# Designing a minibinder against the G domain of Era

The target is the Era-type G domain of the GTPase Era from Mycobacterium tuberculosis.

Target sequence: HSGFVCLVGRPNTGKSTLTNALVGAKVAITSTRPQTTRHAIRGIVHSDDFQIILVDTPGLHRPRTLLGKRLNDLVRETYAAVDVIGLCIPADEAIGPGDRWIVEQLRSTGPANTTLVVIVTKIDKVPKEKVVAQLVAVSELVTNAAEIVPVSAMTGDRVDLLIDVLAAALPA

Starting binder: MDEEDERLAKLLERFLRERKRELAKKKREGEDSEEVLKEFEERARRILKVLPRALRIGMIKDPKVIDRLAKSARENYEELRNS

This is the structural model for those sequences.
Amino acid sequence: HSGFVCLVGRPNTGKSTLTNALVGAKVAITSTRPQTTRHAIRGIVHSDDFQIILVDTPGLHRPRTLLGKRLNDLVRETYAAVDVIGLCIPADEAIGPGDRWIVEQLRSTGPANTTLVVIVTKIDKVPKEKVVAQLVAVSELVTNAAEIVPVSAMTGDRVDLLIDVLAAALPA
Amino acid sequence: MDEEDERLAKLLERFLRERKRELAKKKREGEDSEEVLKEFEERARRILKVLPRALRIGMIKDPKVIDRLAKSARENYEELRNS
């Protein structure tokens, strides 16, 4: 199983820290410069059974300044470029307009072939009650999520579970 | 059931009651009773879907919490239907 995953989310959701933790769990960093079109490869997570190629999004995190057609093109390009989208939502902040905007775009424009996984980050920063409350909020907000996975990139908590979930969502 | 599981169960029960109260208000404001009940079922399902994940990752230890929350969802549904 091999395929492309991008992590999306508003700034400061822990995407970069999570990318580093994912790559560090199982890795060779092979190249930071992609030969594909517009998406930079951030790292490769692999084992004998799978290969997860992590790529950057082309600016899907704060699109209020883009024209509507360009916004729809950007969402469509993201869906076309990857097999799995990991939407990062932090446990230690309320879900805001930026999160809701990304969710709406992912719901309204996605092709059927791309799997959406929600990743609830920063669970180390809050008590269990707040993690559970955020899982409920995410479950109600992101109705097309195939999975919702809480993780802490800082402690590594549940990072291996996230890898298994992402790998299972990749094509053979 | 330990004290952390009890607190989390009570939190989820509160979320169910909050959804029921919101939808009871919509029903009083003239929204269709069948659509209100359908909406409650969907929101309750989303809340209850957290439980298997919470058990798998060790945030909730006692699986009886699932049965407790399913009962709470049914009770809130009946209260909404009868309101």

All structures and binding outcomes here are computed predictions about the interface, and none has been checked by experiment.

## The helix faces opposite target V136 and E147

The first mutant, F15L/L23M/R46A, is predicted to bind more tightly than the starting design and becomes the reference, the design on which further edits are made and against which they are judged. On binder helix 2, A46 keeps the packing on target S139 and E140 and the backbone hydrogen bond to S139, but gives up T143. On helix 1, L15 keeps target V136 but loses A133, and position 23 has no lasting contact. Binder R53 also loses a hydrogen bond to target I148. These losses do not explain the gain, and no single edit can take the credit.

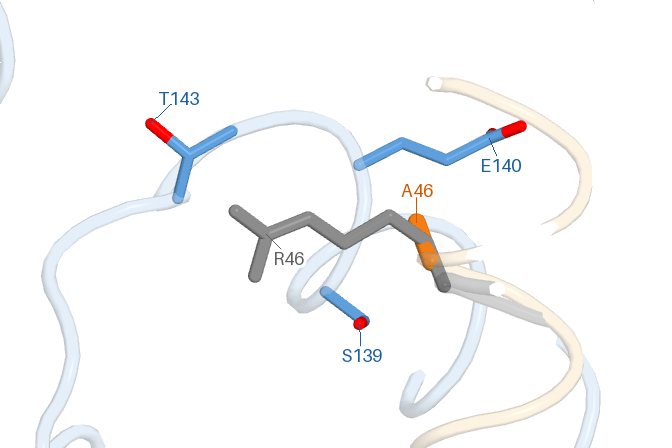
R46A beside target S139, E140 and T143, with the old side chain gray, the new one orange and target residues blue. Only one of the repeated predictions is pictured each time, with dashes for its possible hydrogen bonds; only those that persist from model to model count as bonds in the text.

L11V/R53K/I57R is expected to be a far weaker binder and is dropped. In the reference, binder L11 rests on target E129 and V132, binder R53 forms a salt bridge with target E147, and binder I57 lies against target P150, R158 and L161. The mutant cannot be placed reliably, so its contacts are unknown.

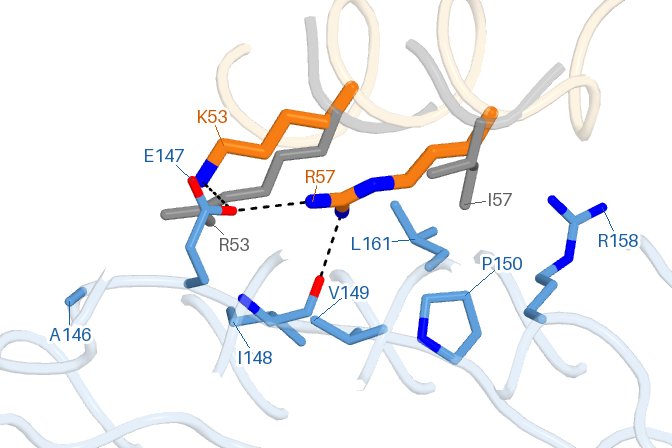
I57R and R53K near target E147, I148, P150 and R158.

R56A, on helix 2, is predicted to bind slightly more tightly and is carried forward. Binder R56 pairs with target E147, whereas alanine makes no lasting contact. That salt bridge appears dispensable, perhaps because binder R53 already serves the same carboxylate.

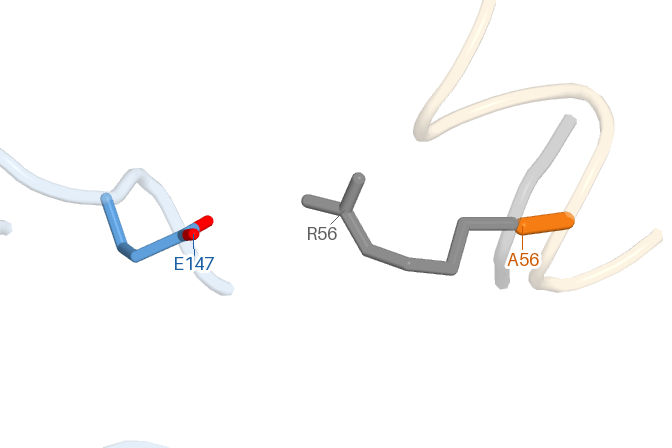
R56A beside target E147.

With L15F/R74K/E79K, the design is expected to be a stronger binder, and it becomes the reference. The restored phenylalanine covers target A133 as well as V136, while both helix 3 positions stay out of steady contact. The broader aromatic surface is a plausible cause, although this mutant does not isolate it.

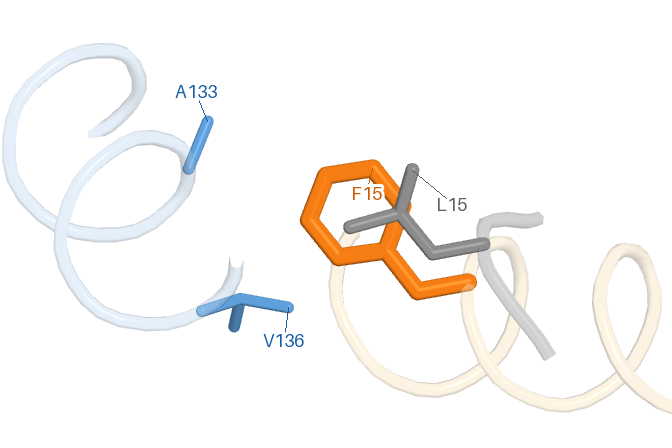
L15F against target A133 and V136.

## Helix 2 and the loop that follows it

I57R alone is predicted to bind more weakly, so isoleucine stays. Arginine still lies on target P150 and R158 and adds a backbone hydrogen bond to R158. A likely cost is placing a positive charge beside the target's own arginine, where the reference has plain hydrocarbon.

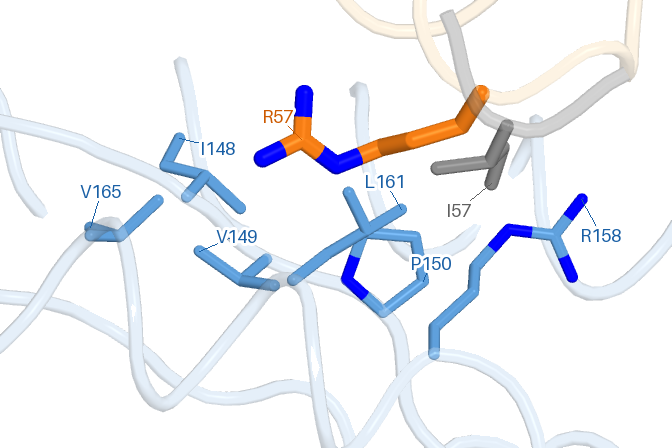
I57R near target P150, R158 and L161.

R21E/R53K/I57R is expected to be a much weaker binder and is set aside. Binder K53 keeps the salt bridge to target E147 but loses P150. Binder R57 now also pairs with E147 and trades packing on target R158 for L161, while position 21 stays off the interface. The drop exceeds that of I57R alone, suggesting a further cost from one or both companion edits.

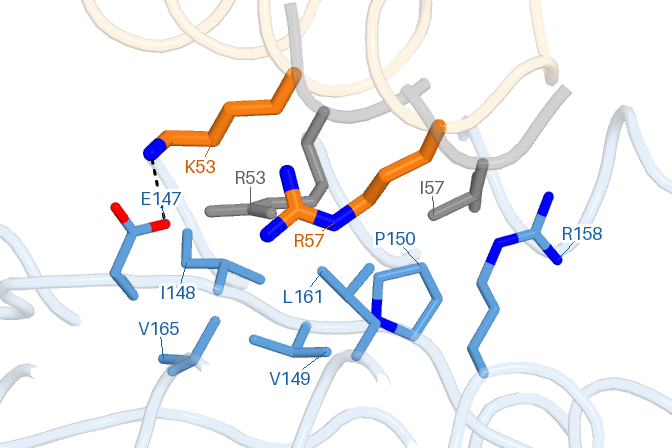
I57R and R53K with target E147, P150, R158 and L161.

The mutant R21E/A46S/K49Y is predicted to bind more weakly and is not kept. Binder S46 makes the same contacts as alanine, and E21 makes none. Binder K49 only grazes target S139, whereas Y49 settles on target I148. Elsewhere, binder M59 slips off target K128, but the contacts give no clear cause.

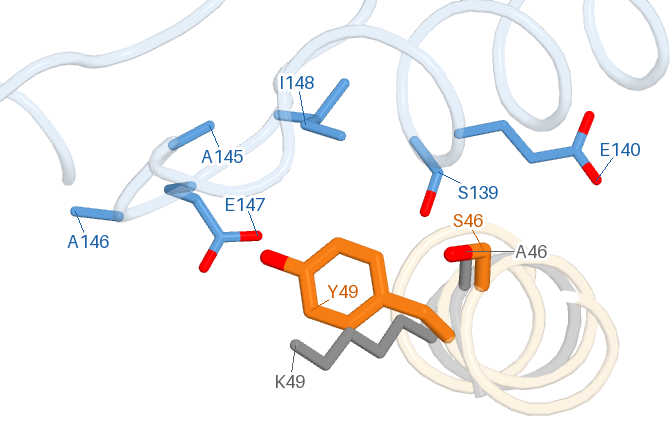
A46S and K49Y near target S139, E140 and I148.

L12I/I57V/M59Y leaves predicted binding about the same, and the reference stands. Binder I12 still meets target V132, and V57 still meets target P150 and R158. In the binder loop, Y59 keeps methionine's partners, target K128 and V131, and extends to V132 and P150. These largely nonpolar replacements seem tolerated as a set.

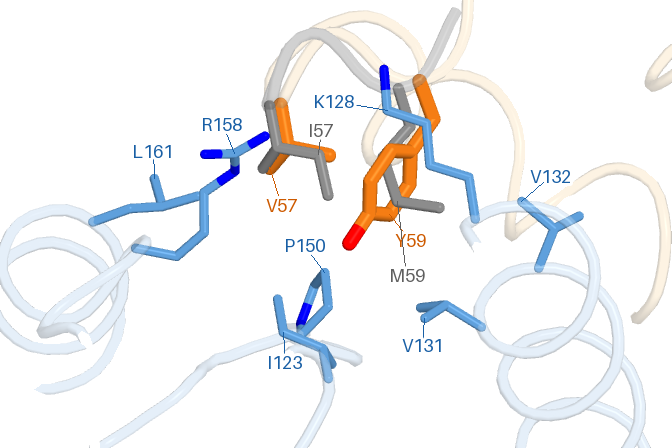
M59Y and I57V among target K128, V131, V132, P150 and R158.

The single edit V50Q is expected to give a far weaker binder and is rejected. Binder V50 sits against target L135 and V136, and with glutamine there no dependable bound arrangement emerges. A longer, polar side chain probably suits this greasy patch poorly, since burying an amide without hydrogen-bond partners is costly.

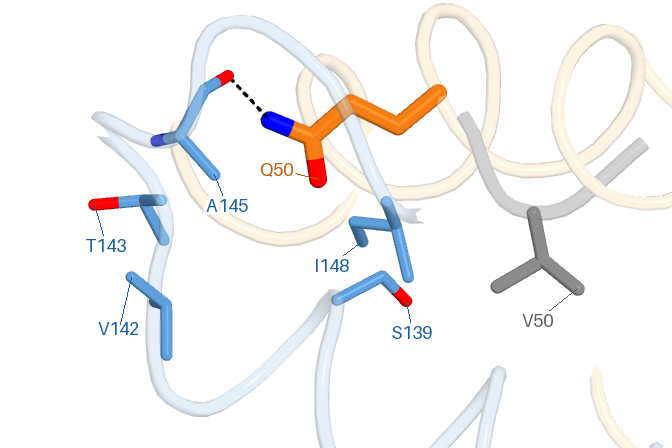
V50Q, with the old binder laid onto the new pose, near target S139, V142, T143 and I148.

## Helix 1 and the surface around target E140

F15L/E41I/K74R is predicted to bind more weakly and is discarded. Binder L15 again loses target A133, and binder E4 and M59 stop packing against target K128. Positions 41 and 74 have no steady target partner. The result fits a preference for phenylalanine at 15, although the reversal at 74 could also contribute.

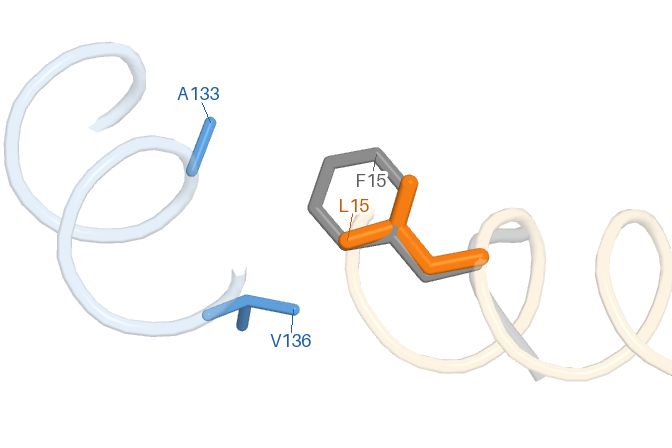
F15L beside target A133 and V136.

For E4D/L11K/A46N, the expectation is a much weaker binder, so the reference is unchanged. The shorter D4 loses the salt bridge to target K128 and sits near the like charge of target E129. Binder K11 still lies on E129, as leucine does. N46 keeps its backbone hydrogen bond to target S139 but no longer packs there, and binder R43 loses its salt bridge to target E140. Disrupted charge pairing at both sites may explain the drop.

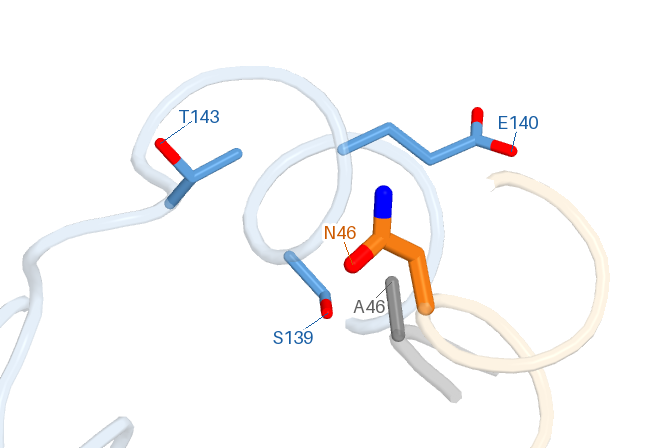
A46N with target S139, E140 and T143.

## The patch around target P150 and R158

I57W is predicted to bind about as tightly as the reference and is not adopted. Tryptophan retains target P150 and R158, spreads onto L135, I148, V149 and L161, and adds a backbone hydrogen bond to R158. There appears to be room for a large ring, but wider contact brings no evident benefit.

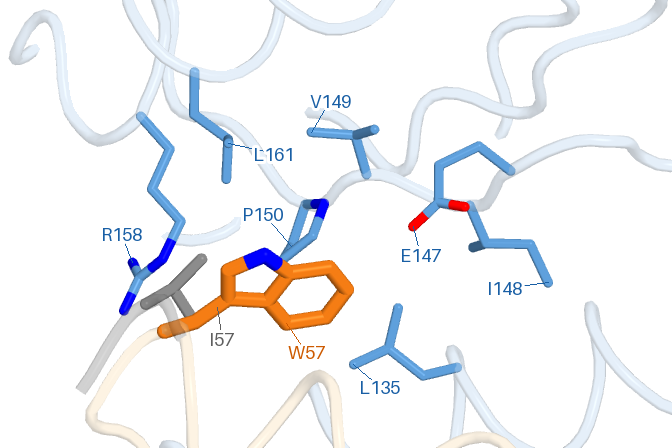
I57W among target L135, I148, P150, R158 and L161.

E4Y/R53V/I57D is expected to be a weaker binder and is left behind. Binder D57 gains a salt bridge to target R158, but Y4 and V53 give up those to target K128 and E147. The new pair, even with a hydrogen bond from Y4 to the backbone of target E129, apparently fails to compensate.

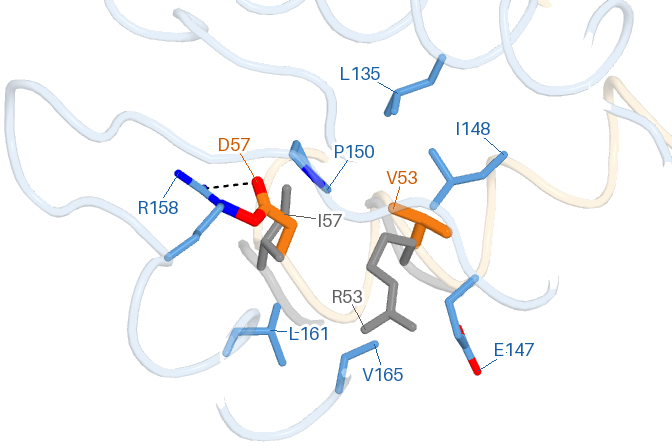
I57D and R53V near target E147, P150 and R158.

## The rim and the nonpolar center

Predicted binding is essentially unchanged by A9V/E42R/S83A, which is not carried forward. Unlike glutamate, binder R42 reaches the backbone of target E140 with a hydrogen bond, while positions 9 and 83 remain out of contact. Binder R53 loses its salt bridge to target E147 and rests on I148, so gains and losses may cancel.

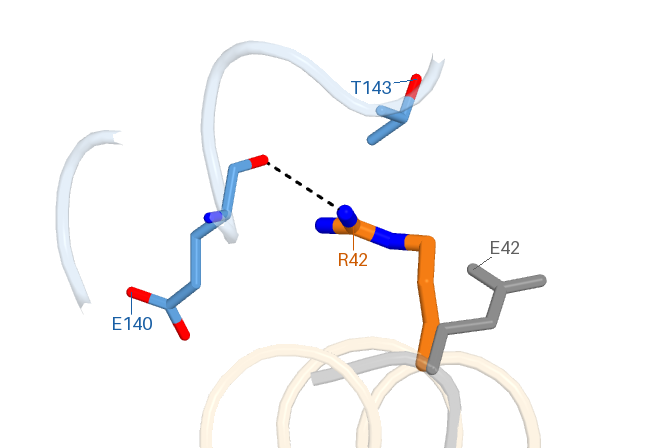
E42R beside target E140 and T143.

F15L/S33P/E42R is predicted to bind more weakly, and the reference holds. Binder R42 makes the same new hydrogen bond, but L15 gives up target A133. P33 has no steady target contact, though proline could disturb helix 2. Either the missing ring or the proline might be responsible.

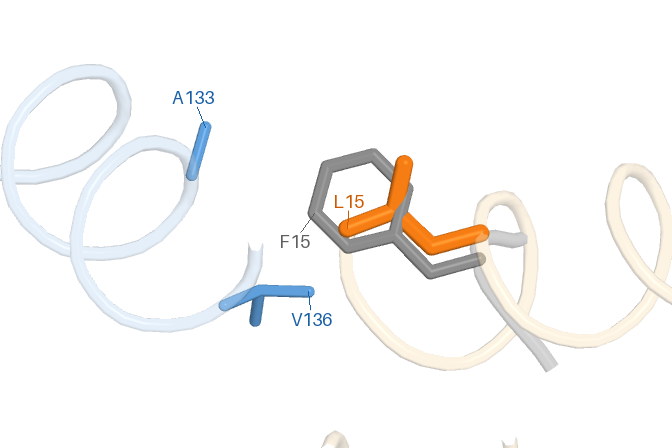
F15L against target A133 and V136.

A far weaker binder is expected from L8Y/R19Y/M59E, which is rejected. In the reference, binder L8 lies on target E129 and V132, R19 pairs with target E140, and M59 covers target K128 and V131. The mutant has no trustworthy placement, so added bulk, a lost charge pair and a charge on nonpolar surface are only candidate causes.

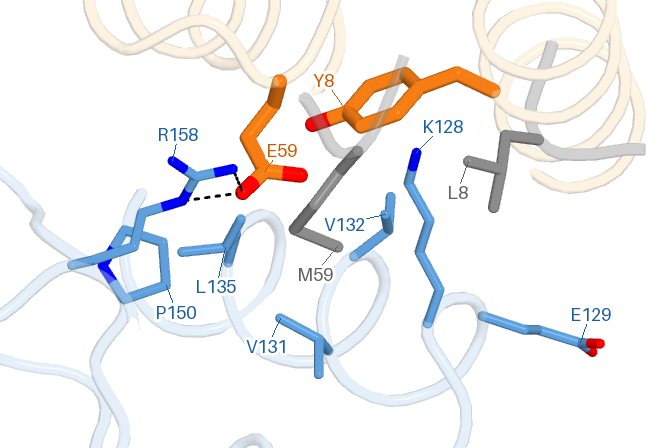
M59E and L8Y near target K128, E129, V131 and V132.

F15S/R53K/I57Y is predicted to bind more weakly and is not retained. Binder S15 loses both target A133 and V136, and K53 keeps target E147 but loses P150. Y57 adds hydrogen bonds to target I148 and R158, while binder E4 and L11 lose hold of target K128 and E129. The losses along helix 1 plausibly outweigh the additions.

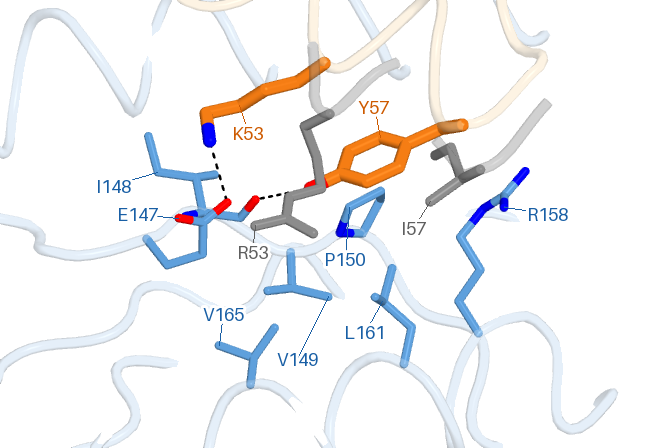
I57Y and R53K with target E147, I148, P150 and R158.

## What the Era surface asks of a binder

The best design is the reference left by the fourth mutant. It carries L23M/R46A/R56A/R74K/E79K, with F15 restored. It is predicted to bind far more tightly than the starting design, although confidence in its modelled interface is only moderate.

Final binder: MDEEDERLAKLLERFLRERKREMAKKKREGEDSEEVLKEFEERARAILKVLPRALAIGMIKDPKVIDRLAKSAKENYEKLRNS

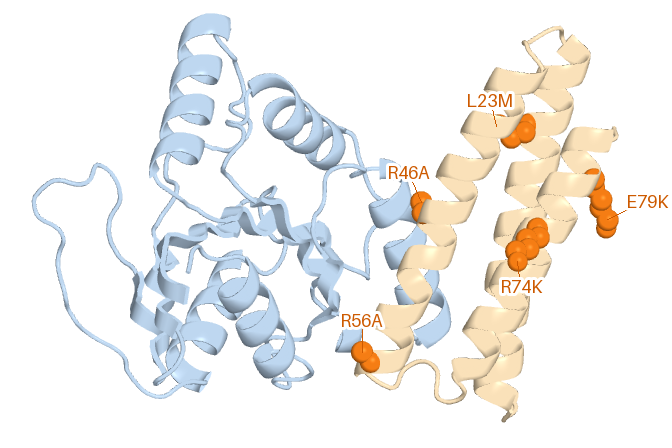
The final complex, with the target pale blue, the binder pale orange and side chains that differ from the start as orange spheres.

The predictions favor a nonpolar center: a compact hydrophobic residue at binder position 50 against target L135 and V136, phenylalanine at 15 across target A133 and V136, and aliphatic side chains at 8, 12 and 47 on target V132 and V136. Binder I57 and M59 extend this surface toward target P150 and V131. Position 57 accepts tryptophan without gain, and valine there is tolerated alongside I12 and Y59.

Around the center, the favored design pairs binder E4 with target K128, R7 with target E129, R19 and R43 with target E140, and R53 with target E147, though none of these pairs is tested alone. Alanine suffices at binder positions 46 and 56.

The clearest things to avoid are glutamine at binder position 50 and arginine at 57. Combined edits also argue, less directly, against shrinking F15 or replacing E4 or R53. Extra contacts alone are a poor guide here, since several mutants add them without any predicted gain in binding.